# Side-chain preferences of a minibinder against a DUF4269 protein

The starting design was a 67-residue minibinder that laid its first and third helices against a largely helical patch of a DUF4269 domain-containing protein from Alphaproteobacteria. All structures and binding effects described here were predicted, and none was measured.

Target sequence: MTRITYDEALARSGIMTKLAAFDPHVAGTPPLGIELPTSDIDILCESNDLNAFSTFLREVIGTLPDFSLHHRADLRAIIVRFSADGWSFEIFGQPCPVSRQHGQRHFMIERRLLALGGSSLREAVLRKRQDGLKTEPAFAALLGLSGDPYIALLALEEESDDALGKRLTACGFSVARE

Starting design: NSFNLTNREIFDNLAAFFILGSDRAFDRALRAMEAGEFSEAVRIFLKFLLKKMSPEQRERAERVLAR

A model of the two together, with the target as the first chain:
């Protein structure tokens, strides 16, 4: 028995339409094709007024199952959760463009790596995650990156696709040009 | 100024306008907003939608937002 796809869950919830004023971006593992059965749907938002954002979300989705909202002053963020159609959703709002949020930057470099490394890389990442590694540590291990995986992986965002492809080939992955 | 079922219906009609371009849904939402009170969440969403409106629709929406 499998839950519906993350795309179907997004469509049924209407959450992307509800968040449209806040530049919503789906991130995390489901759109990358490396989710586990326990993975959440993650949505990143920009809001320059976090109090207005929290009021908005309480009014618009506050009756959804398992709704919770937390102010994380240490992160300058709002984190909202709810459940729908067998998925847990997490909405993360910060007062900066989504393109500069760490979750988006990790997502983008991970997407680029998967596009280049194809199924061989995807399967390897899934095996590492099934063994208990988080996503960024899994990528860092497979690429032989030193130090903090979350920092090391971001350092790759400045490299060209050609340079990333050479890294993947050196690590034994078949590089897809397409 | 909590969001209620009436505000939920207004929001849903504005969403139908956003997704489908439904002028009927826009009219239903605006009639409700013209006739009564509406939440800050509805106001925020209507403001976002201004760029999606015809000039006539925008003028109507701006009159409601000015209240």
């Amino acid at each position: 028995m499998t839950r519906i796809t993350y795309d179907e869950a997004l469509a049924r919830s209407g959450i992307m339409t509800k968040l449209a004023a806040f530049d919503p971006h789906v991130a995390g593992t489901p759109p990358l094709g490396i989710e586990l059965p326990t993975s959440d749907i993650d949505i990143l938002c920009e809001s320059n007024d976090l109090n207005a954002f929290s009021t908005f979300l309480r009014e618009v989705i506050g009756t959804l199952p398992d709704f919770s909202l937390h102010h994380r002053a240490d992160l300058r963020a709002i984190i909202v959760r709810f459940s729908a159609d067998g998925w847990s959703f997490e909405i993360f709002g910060q007062p900066c463009p989504v393109s500069r949020q760490h979750g988006q930057r990790h997502f983008m470099i991970e997407r680029r790596l998967l596009a280049l490394g194809g199924s061989s890389l995807r399967e390897a990442v899934l095996r590492k995650r099934q063994d208990g590694l988080k996503t960024e540590p899994a990528f860092a291990a497979l690429l032989g990156l030193s130090g903090d995986p979350y920092i090391a992986l971001l350092a790759l965002e400045e490299e060209s696709d050609d340079a990333l492809g050479k890294r993947l080939t050196a690590c034994g992955f078949s590089v897809a040009r397409e | 100024n909590s969001f209620n079922l009436t505000n939920r219906e207004i929001f849903d009609n504005l969403a139908a306008f956003f997704i489908l371009g439904s002028d009927r849904a826009f009219d239903r939402a605006l009639r409700a907003m013209e006739a009564g009170e509406f939440s800050e969440a509805v106001r925020i969403f209507l403001k976002f939608l201004l760029k999606k409106m015809s000039p006539e629709q925008r003028e109507r929406a701006e009159r409601v937002l000015a209240r």

On binder helix 1, Phe11 rested against target Lys18, Phe56 and Val60, Phe18 against target Thr17 and Ala20, and Ile19 against target Thr17. On helix 3, Ala41 met target Phe56 and Glu59, Ile44 met target Phe22, and Phe48 covered target Ala20 and Ala21. Each round made one swap in the template, the best binder up to that point.

## The face of helix 3 and binder position 11

Round 1 introduced Glu40Pro, which ranked higher and became the template. The glutamate had made no lasting contact, and the proline only grazed target Glu59. Proline often suits the start of a helix, so the benefit may have come from steadying helix 3.

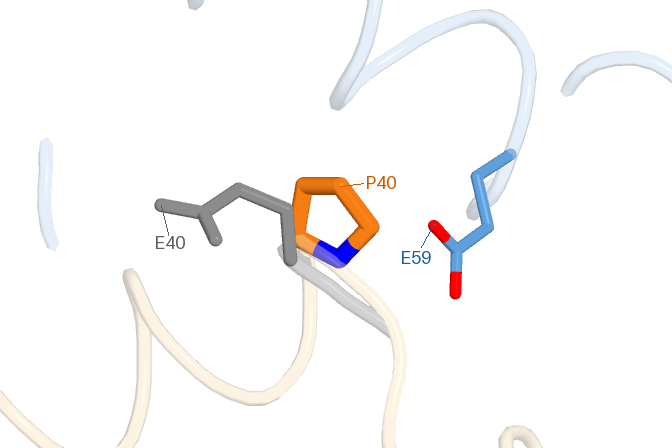
Glu40Pro beside target Glu59, with the old side chain in gray, the new one in orange and the target's residues in blue. The close-ups each come from a single predicted structure, whose polar contacts are dashed; the text follows the consensus of the predictions, so the two can differ.

In round 2, Phe11Arg ranked far lower and was dropped. The ring had lain against target Lys18, Phe56 and Val60, whereas the arginine variant could not be placed reliably. This template probably depended on aromatic packing that a flexible, charged chain could not replace.

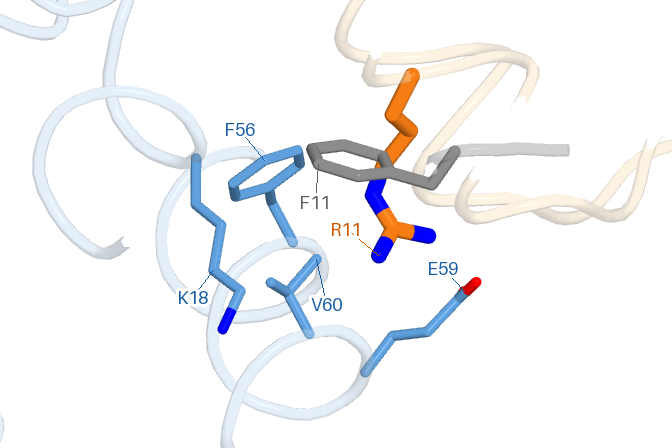
Phe11Arg with target Lys18, Phe56, Glu59 and Val60.

With Phe45Asn in round 3, predicted affinity fell steeply. Although the phenylalanine had only brushed target Thr17 and Ala20, the binder's position became uncertain without it. Such light contacts do not explain the loss, though the ring may also have supported the binder's own fold.

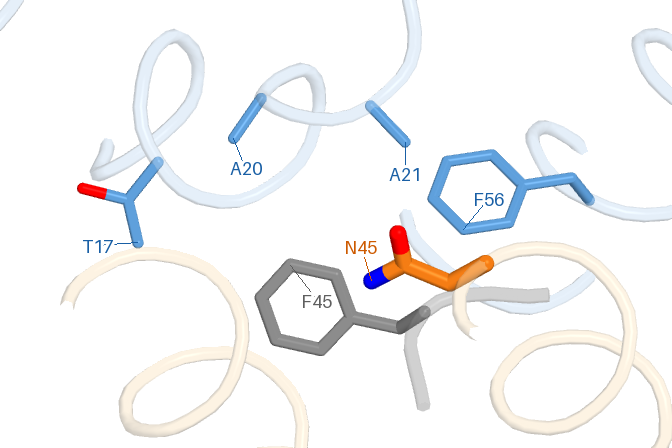
Phe45Asn with target Thr17, Ala20, Ala21 and Phe56.

Round 4 tried Phe48His, and the modelled interface deteriorated severely. Packing against target Ala20 and Ala21 gave way to an ill-defined complex. The more polar histidine ring was presumably a poor partner for these methyl groups in this arrangement.

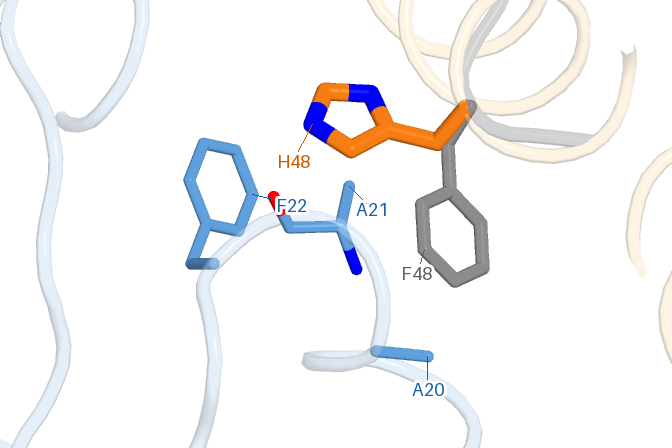
Phe48His, with the variant laid onto the earlier design's pose, near target Ala20, Ala21 and Phe22.

Ile44Met, in round 5, ranked far lower, leaving Glu40Pro as the only retained swap. In this template the isoleucine leaned on target Phe56, but with methionine no dependable arrangement emerged. A branched, relatively rigid side chain may have braced the aromatic ring better than a flexible one.

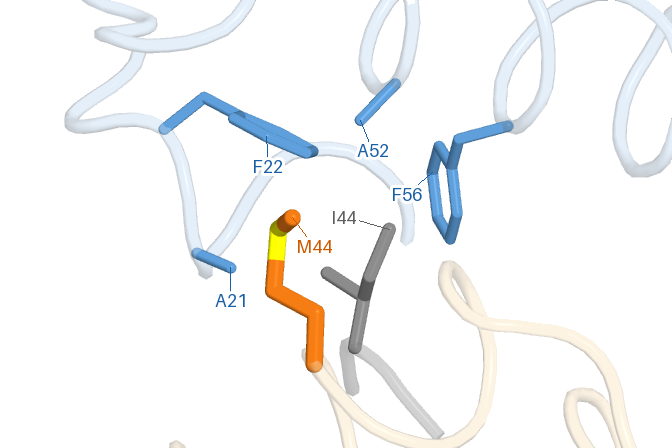
Ile44Met with target Ala21, Phe22, Ala52 and Phe56.

## Around target Ala20, Ala21 and Glu59

Round 6 made the swap Phe18Val, and the modelled interface improved. The phenylalanine had touched target Thr17 and Ala20, while valine kept only Ala20, and the binder shifted. Binder Ile19 gained target Ala20, binder Ile44 gained target Ala52 and Thr55, and binder Phe48 left target Ala20 and Ala21. The smaller residue, which was carried forward, seemingly let helix 3 settle differently.

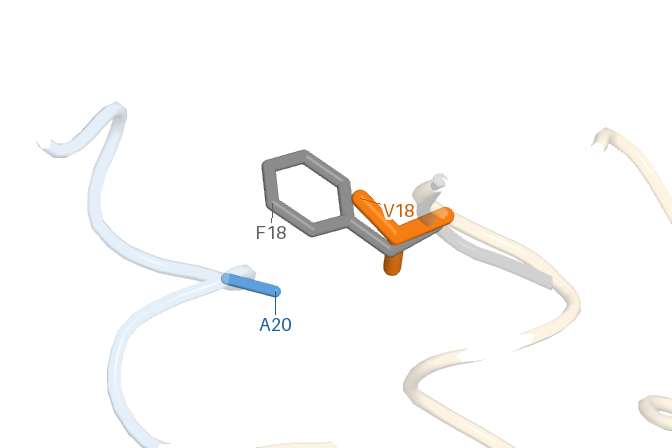
Phe18Val beside target Ala20, with the old binder laid onto the new pose.

After Phe48Ala in round 7, predicted affinity rose, and the swap joined the template. Since the shift, the ring had lain against target Phe22, Ser47 and Asp49, of which alanine retained only Phe22. Withdrawing a bulky hydrophobic group from the polar serine and aspartate may have eased the fit while preserving the nonpolar contact.

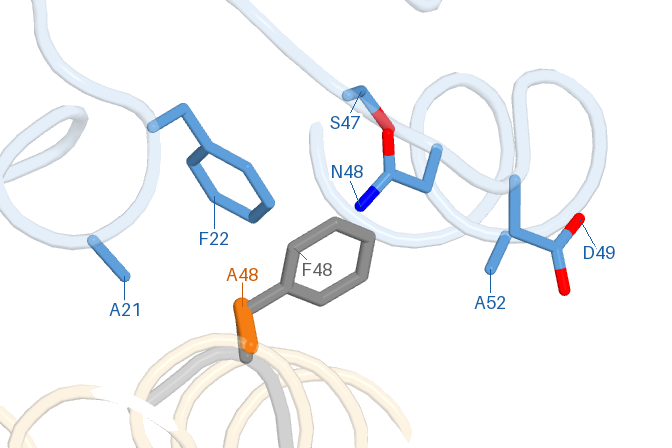
Phe48Ala with target Ala21, Phe22, Ser47, Asn48, Asp49 and Ala52.

Ala41Gln ranked far lower in round 8. Alanine had nestled against target Phe56 and Glu59, its backbone hydrogen-bonded to the glutamate. Glutamine touched both, reached target Val60 and also bonded to Glu59, but the backbone bond was gone, as was one between binder Ser39 and that glutamate. The longer chain apparently disturbed a close polar fit that its added contacts could not repay.

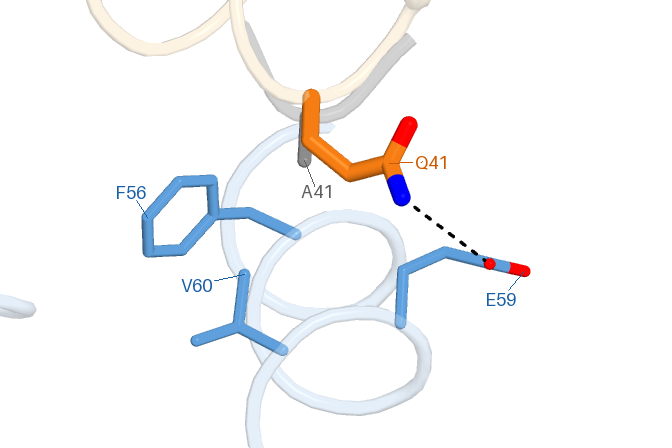
Ala41Gln with target Phe56, Glu59 and Val60.

In round 9, Leu49Ile left predicted affinity essentially unchanged, and leucine stayed. Both isomers rested on target Ala21, suggesting that this hydrophobic contact was indifferent to where the side chain branched.

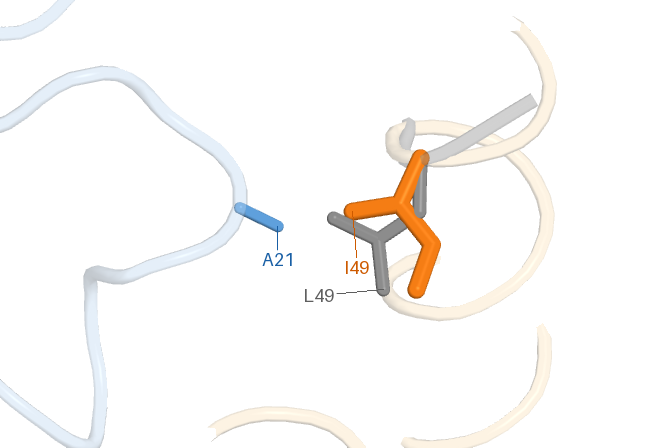
Leu49Ile beside target Ala21.

## Helix 1 and the surroundings of target Phe56

Round 10 applied Phe11Arg to the current template, and the variant ranked higher and was adopted. The phenylalanine had by now been touching target Lys18 and Phe56. Arginine lay against target Val60 instead, while binder Ile19 lost target Thr17. These contacts do not account for the gain. The contrast with round 2 suggests, however, that the swaps at binder positions 18 and 48 and the accompanying shift had made the ring dispensable.

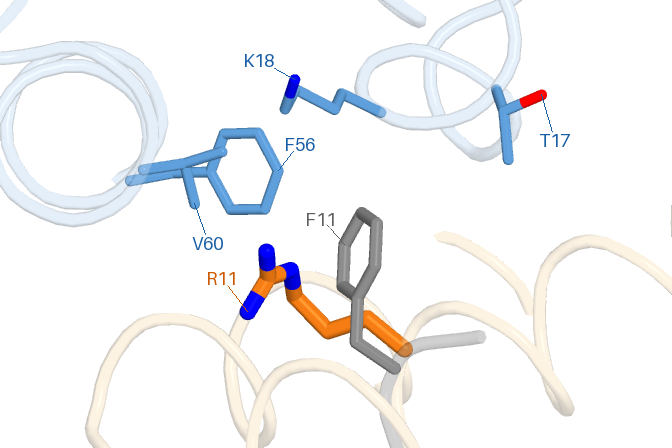
Phe11Arg with target Thr17, Lys18, Phe56 and Val60.

Round 11 applied Ile44Met to the current template, and predicted affinity fell sharply. Isoleucine had spanned target Ala52, Thr55 and Phe56, whereas methionine held the alanine and threonine but lost the ring. Together with round 5, this pointed to the fit against target Phe56 as important both before and after the shift.

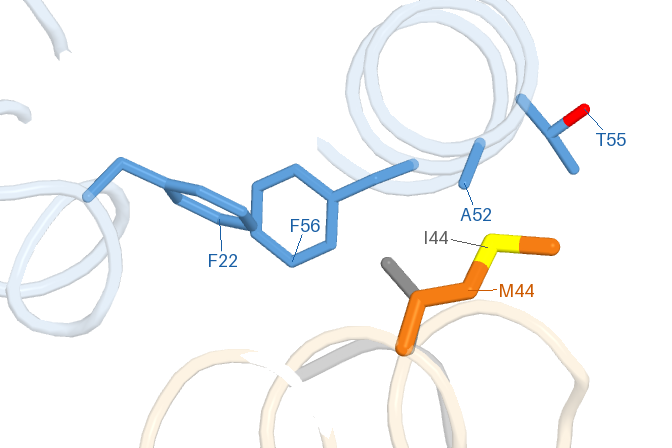
Ile44Met with target Phe22, Ala52, Thr55 and Phe56.

Ile19Arg, in round 12, ranked about level with the template and was not retained. Arginine preserved the isoleucine's contact with target Ala20 and added a hydrogen bond to target Thr17. The new bond may have done little more than offset the cost of taking polar groups out of water.

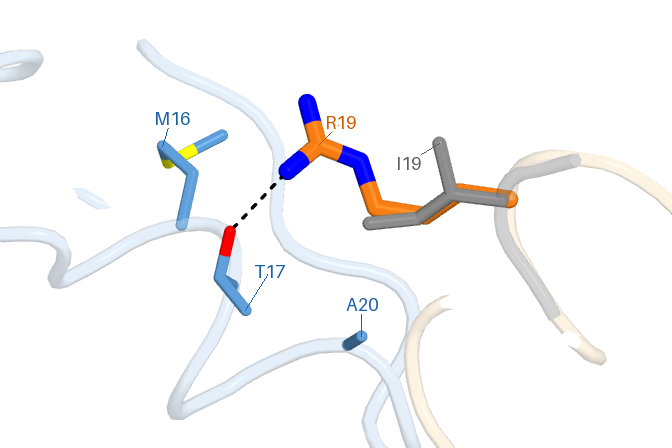
Ile19Arg with target Met16, Thr17 and Ala20.

With Arg11Leu in round 13, predicted affinity held steady, so arginine remained. Its packing against target Val60 was replaced by glancing contacts with target Phe56 and Val60. Binder Ile19 regained target Thr17 while binder Ala48 lost a contact it had acquired with target Ala21, changes that perhaps cancelled out. A positive charge did not appear essential here.

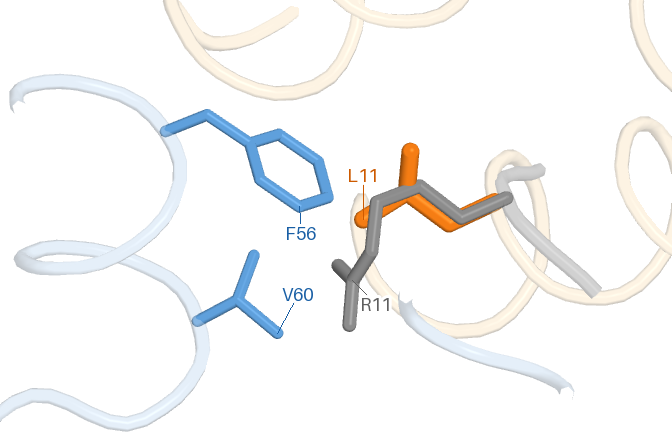
Arg11Leu with target Phe56 and Val60.

Round 14 introduced Ala15Met, and the modelled interface deteriorated greatly. Alanine had only skimmed target Thr17 and Ala20, while methionine pressed against target Thr17 and Lys18. Binder Ile19 also gained that threonine, but binder Phe45 lost target Ala20. Extra bulk on helix 1 plausibly won local contact at the expense of the seating of helix 3.

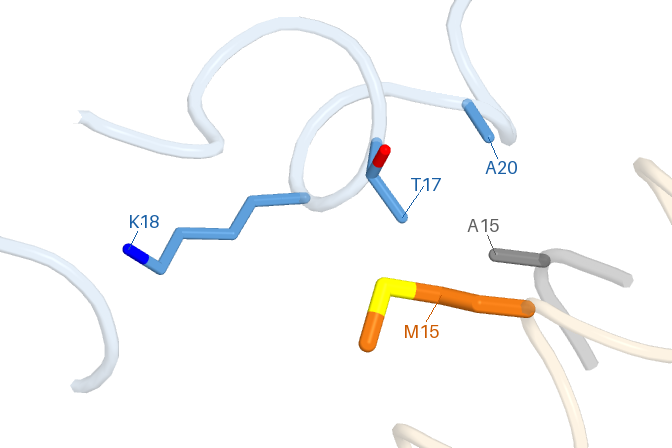
Ala15Met with target Thr17, Lys18 and Ala20.

## The two ends of helix 3

In round 15, Ala41Met ranked far lower. Methionine added target Thr55 to the alanine's contacts with target Phe56 and Glu59, but the glutamate lost its hydrogen bonds to the binder's backbone and Ser39. Binder Arg11 also moved from target Val60 to Phe56. Since polar glutamine had broken the same bonds, size was a likelier cause than polarity.

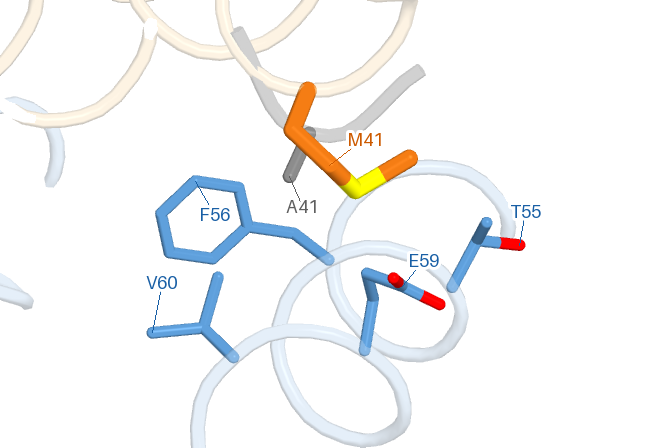
Ala41Met with target Thr55, Phe56, Glu59 and Val60.

Round 16 tested Ser39Lys, in the loop before helix 3, and the modelled interface neither improved nor deteriorated appreciably. The serine's hydrogen bond to target Glu59 gave way to lysine packing against that residue, with their opposite charges possibly compensating. Serine was kept, but its bond seemed replaceable, so its loss alone was unlikely to explain the results at binder position 41.

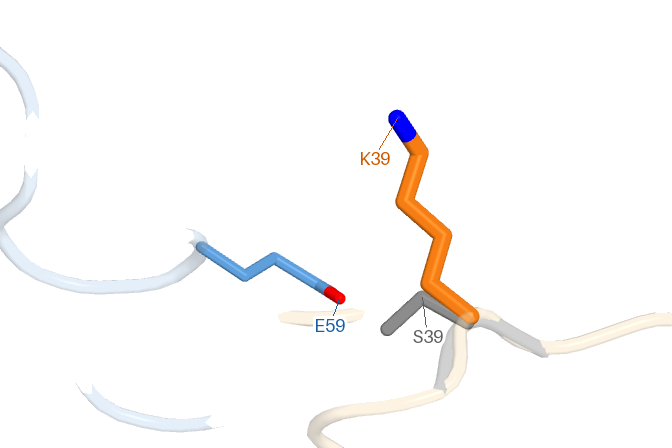
Ser39Lys beside target Glu59.

With Ala41Ile in round 17, predicted affinity fell. Isoleucine contacted target Thr55 as well as Phe56 and Glu59, yet the bonds from the binder's backbone and Ser39 to the glutamate disappeared, and binder Arg11 left target Val60. The penalty was milder than for glutamine or methionine, but again suggested a site with little spare room.

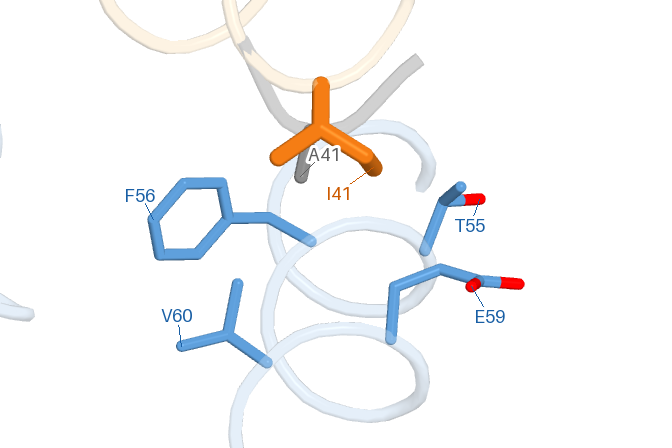
Ala41Ile with target Thr55, Phe56, Glu59 and Val60.

Lys51Ile ranked lower in round 18 and was set aside. Neither residue, farther along helix 3, touched the target consistently, although binder Ala48 lost target Ala21 after the swap. The effect was probably indirect, and the contacts leave its cause unclear.

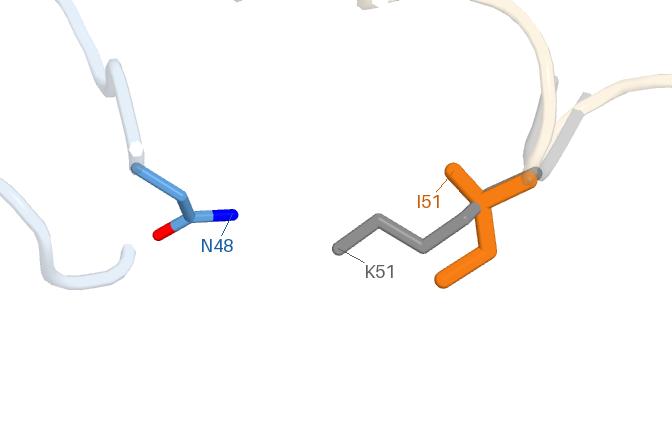
Lys51Ile with target Asn48.

## The interface as a whole

The best design was the template established in round 10. It carried Phe11Arg, Phe18Val, Glu40Pro and Phe48Ala, ranked far higher than the start, and had a confidently predicted interface.

Final design: NSFNLTNREIRDNLAAFVILGSDRAFDRALRAMEAGEFSPAVRIFLKALLKKMSPEQRERAERVLAR

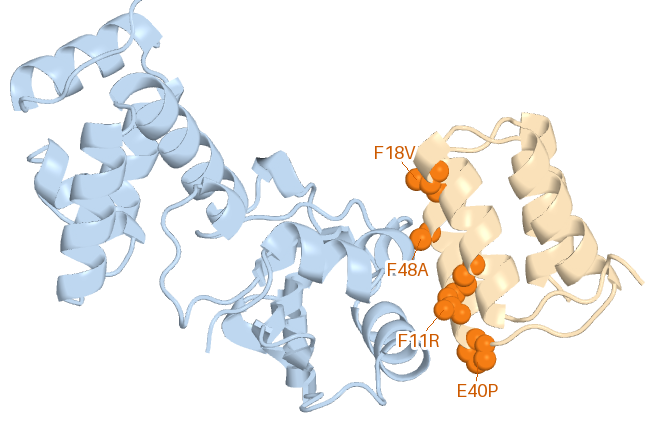
The final complex, with the target in pale blue, the binder in pale orange and side chains that differ from the start as orange spheres.

The predictions favored an interface carried mainly by binder helix 3. Position 41 needed a small residue, with alanine fitting against target Phe56 and leaving the backbone bonded to target Glu59. Position 44 suited branched isoleucine across target Ala52, Thr55 and Phe56, and position 45 suited phenylalanine over target Ala20, Ala21 and Phe56. A small alanine at 48 met target Ala21 and Phe22, and either leucine or isoleucine at 49 served against target Ala21. Proline was preferred at 40, preceded by serine or lysine to engage target Glu59.

On binder helix 1, the predictions favored modest bulk at positions 15 and 18. Positions 11 and 19 accepted either arginine or an aliphatic residue in the later templates, although arginine at 11 had been costly earlier. The changes to avoid were enlarging binder Ala15 or Ala41 and placing methionine at 44, asparagine at 45, histidine at 48 or isoleucine at 51, with the asparagine and histidine tested only before the shift. Overall, a close seating of helix 3 appeared to count for more than extra contacts from longer side chains.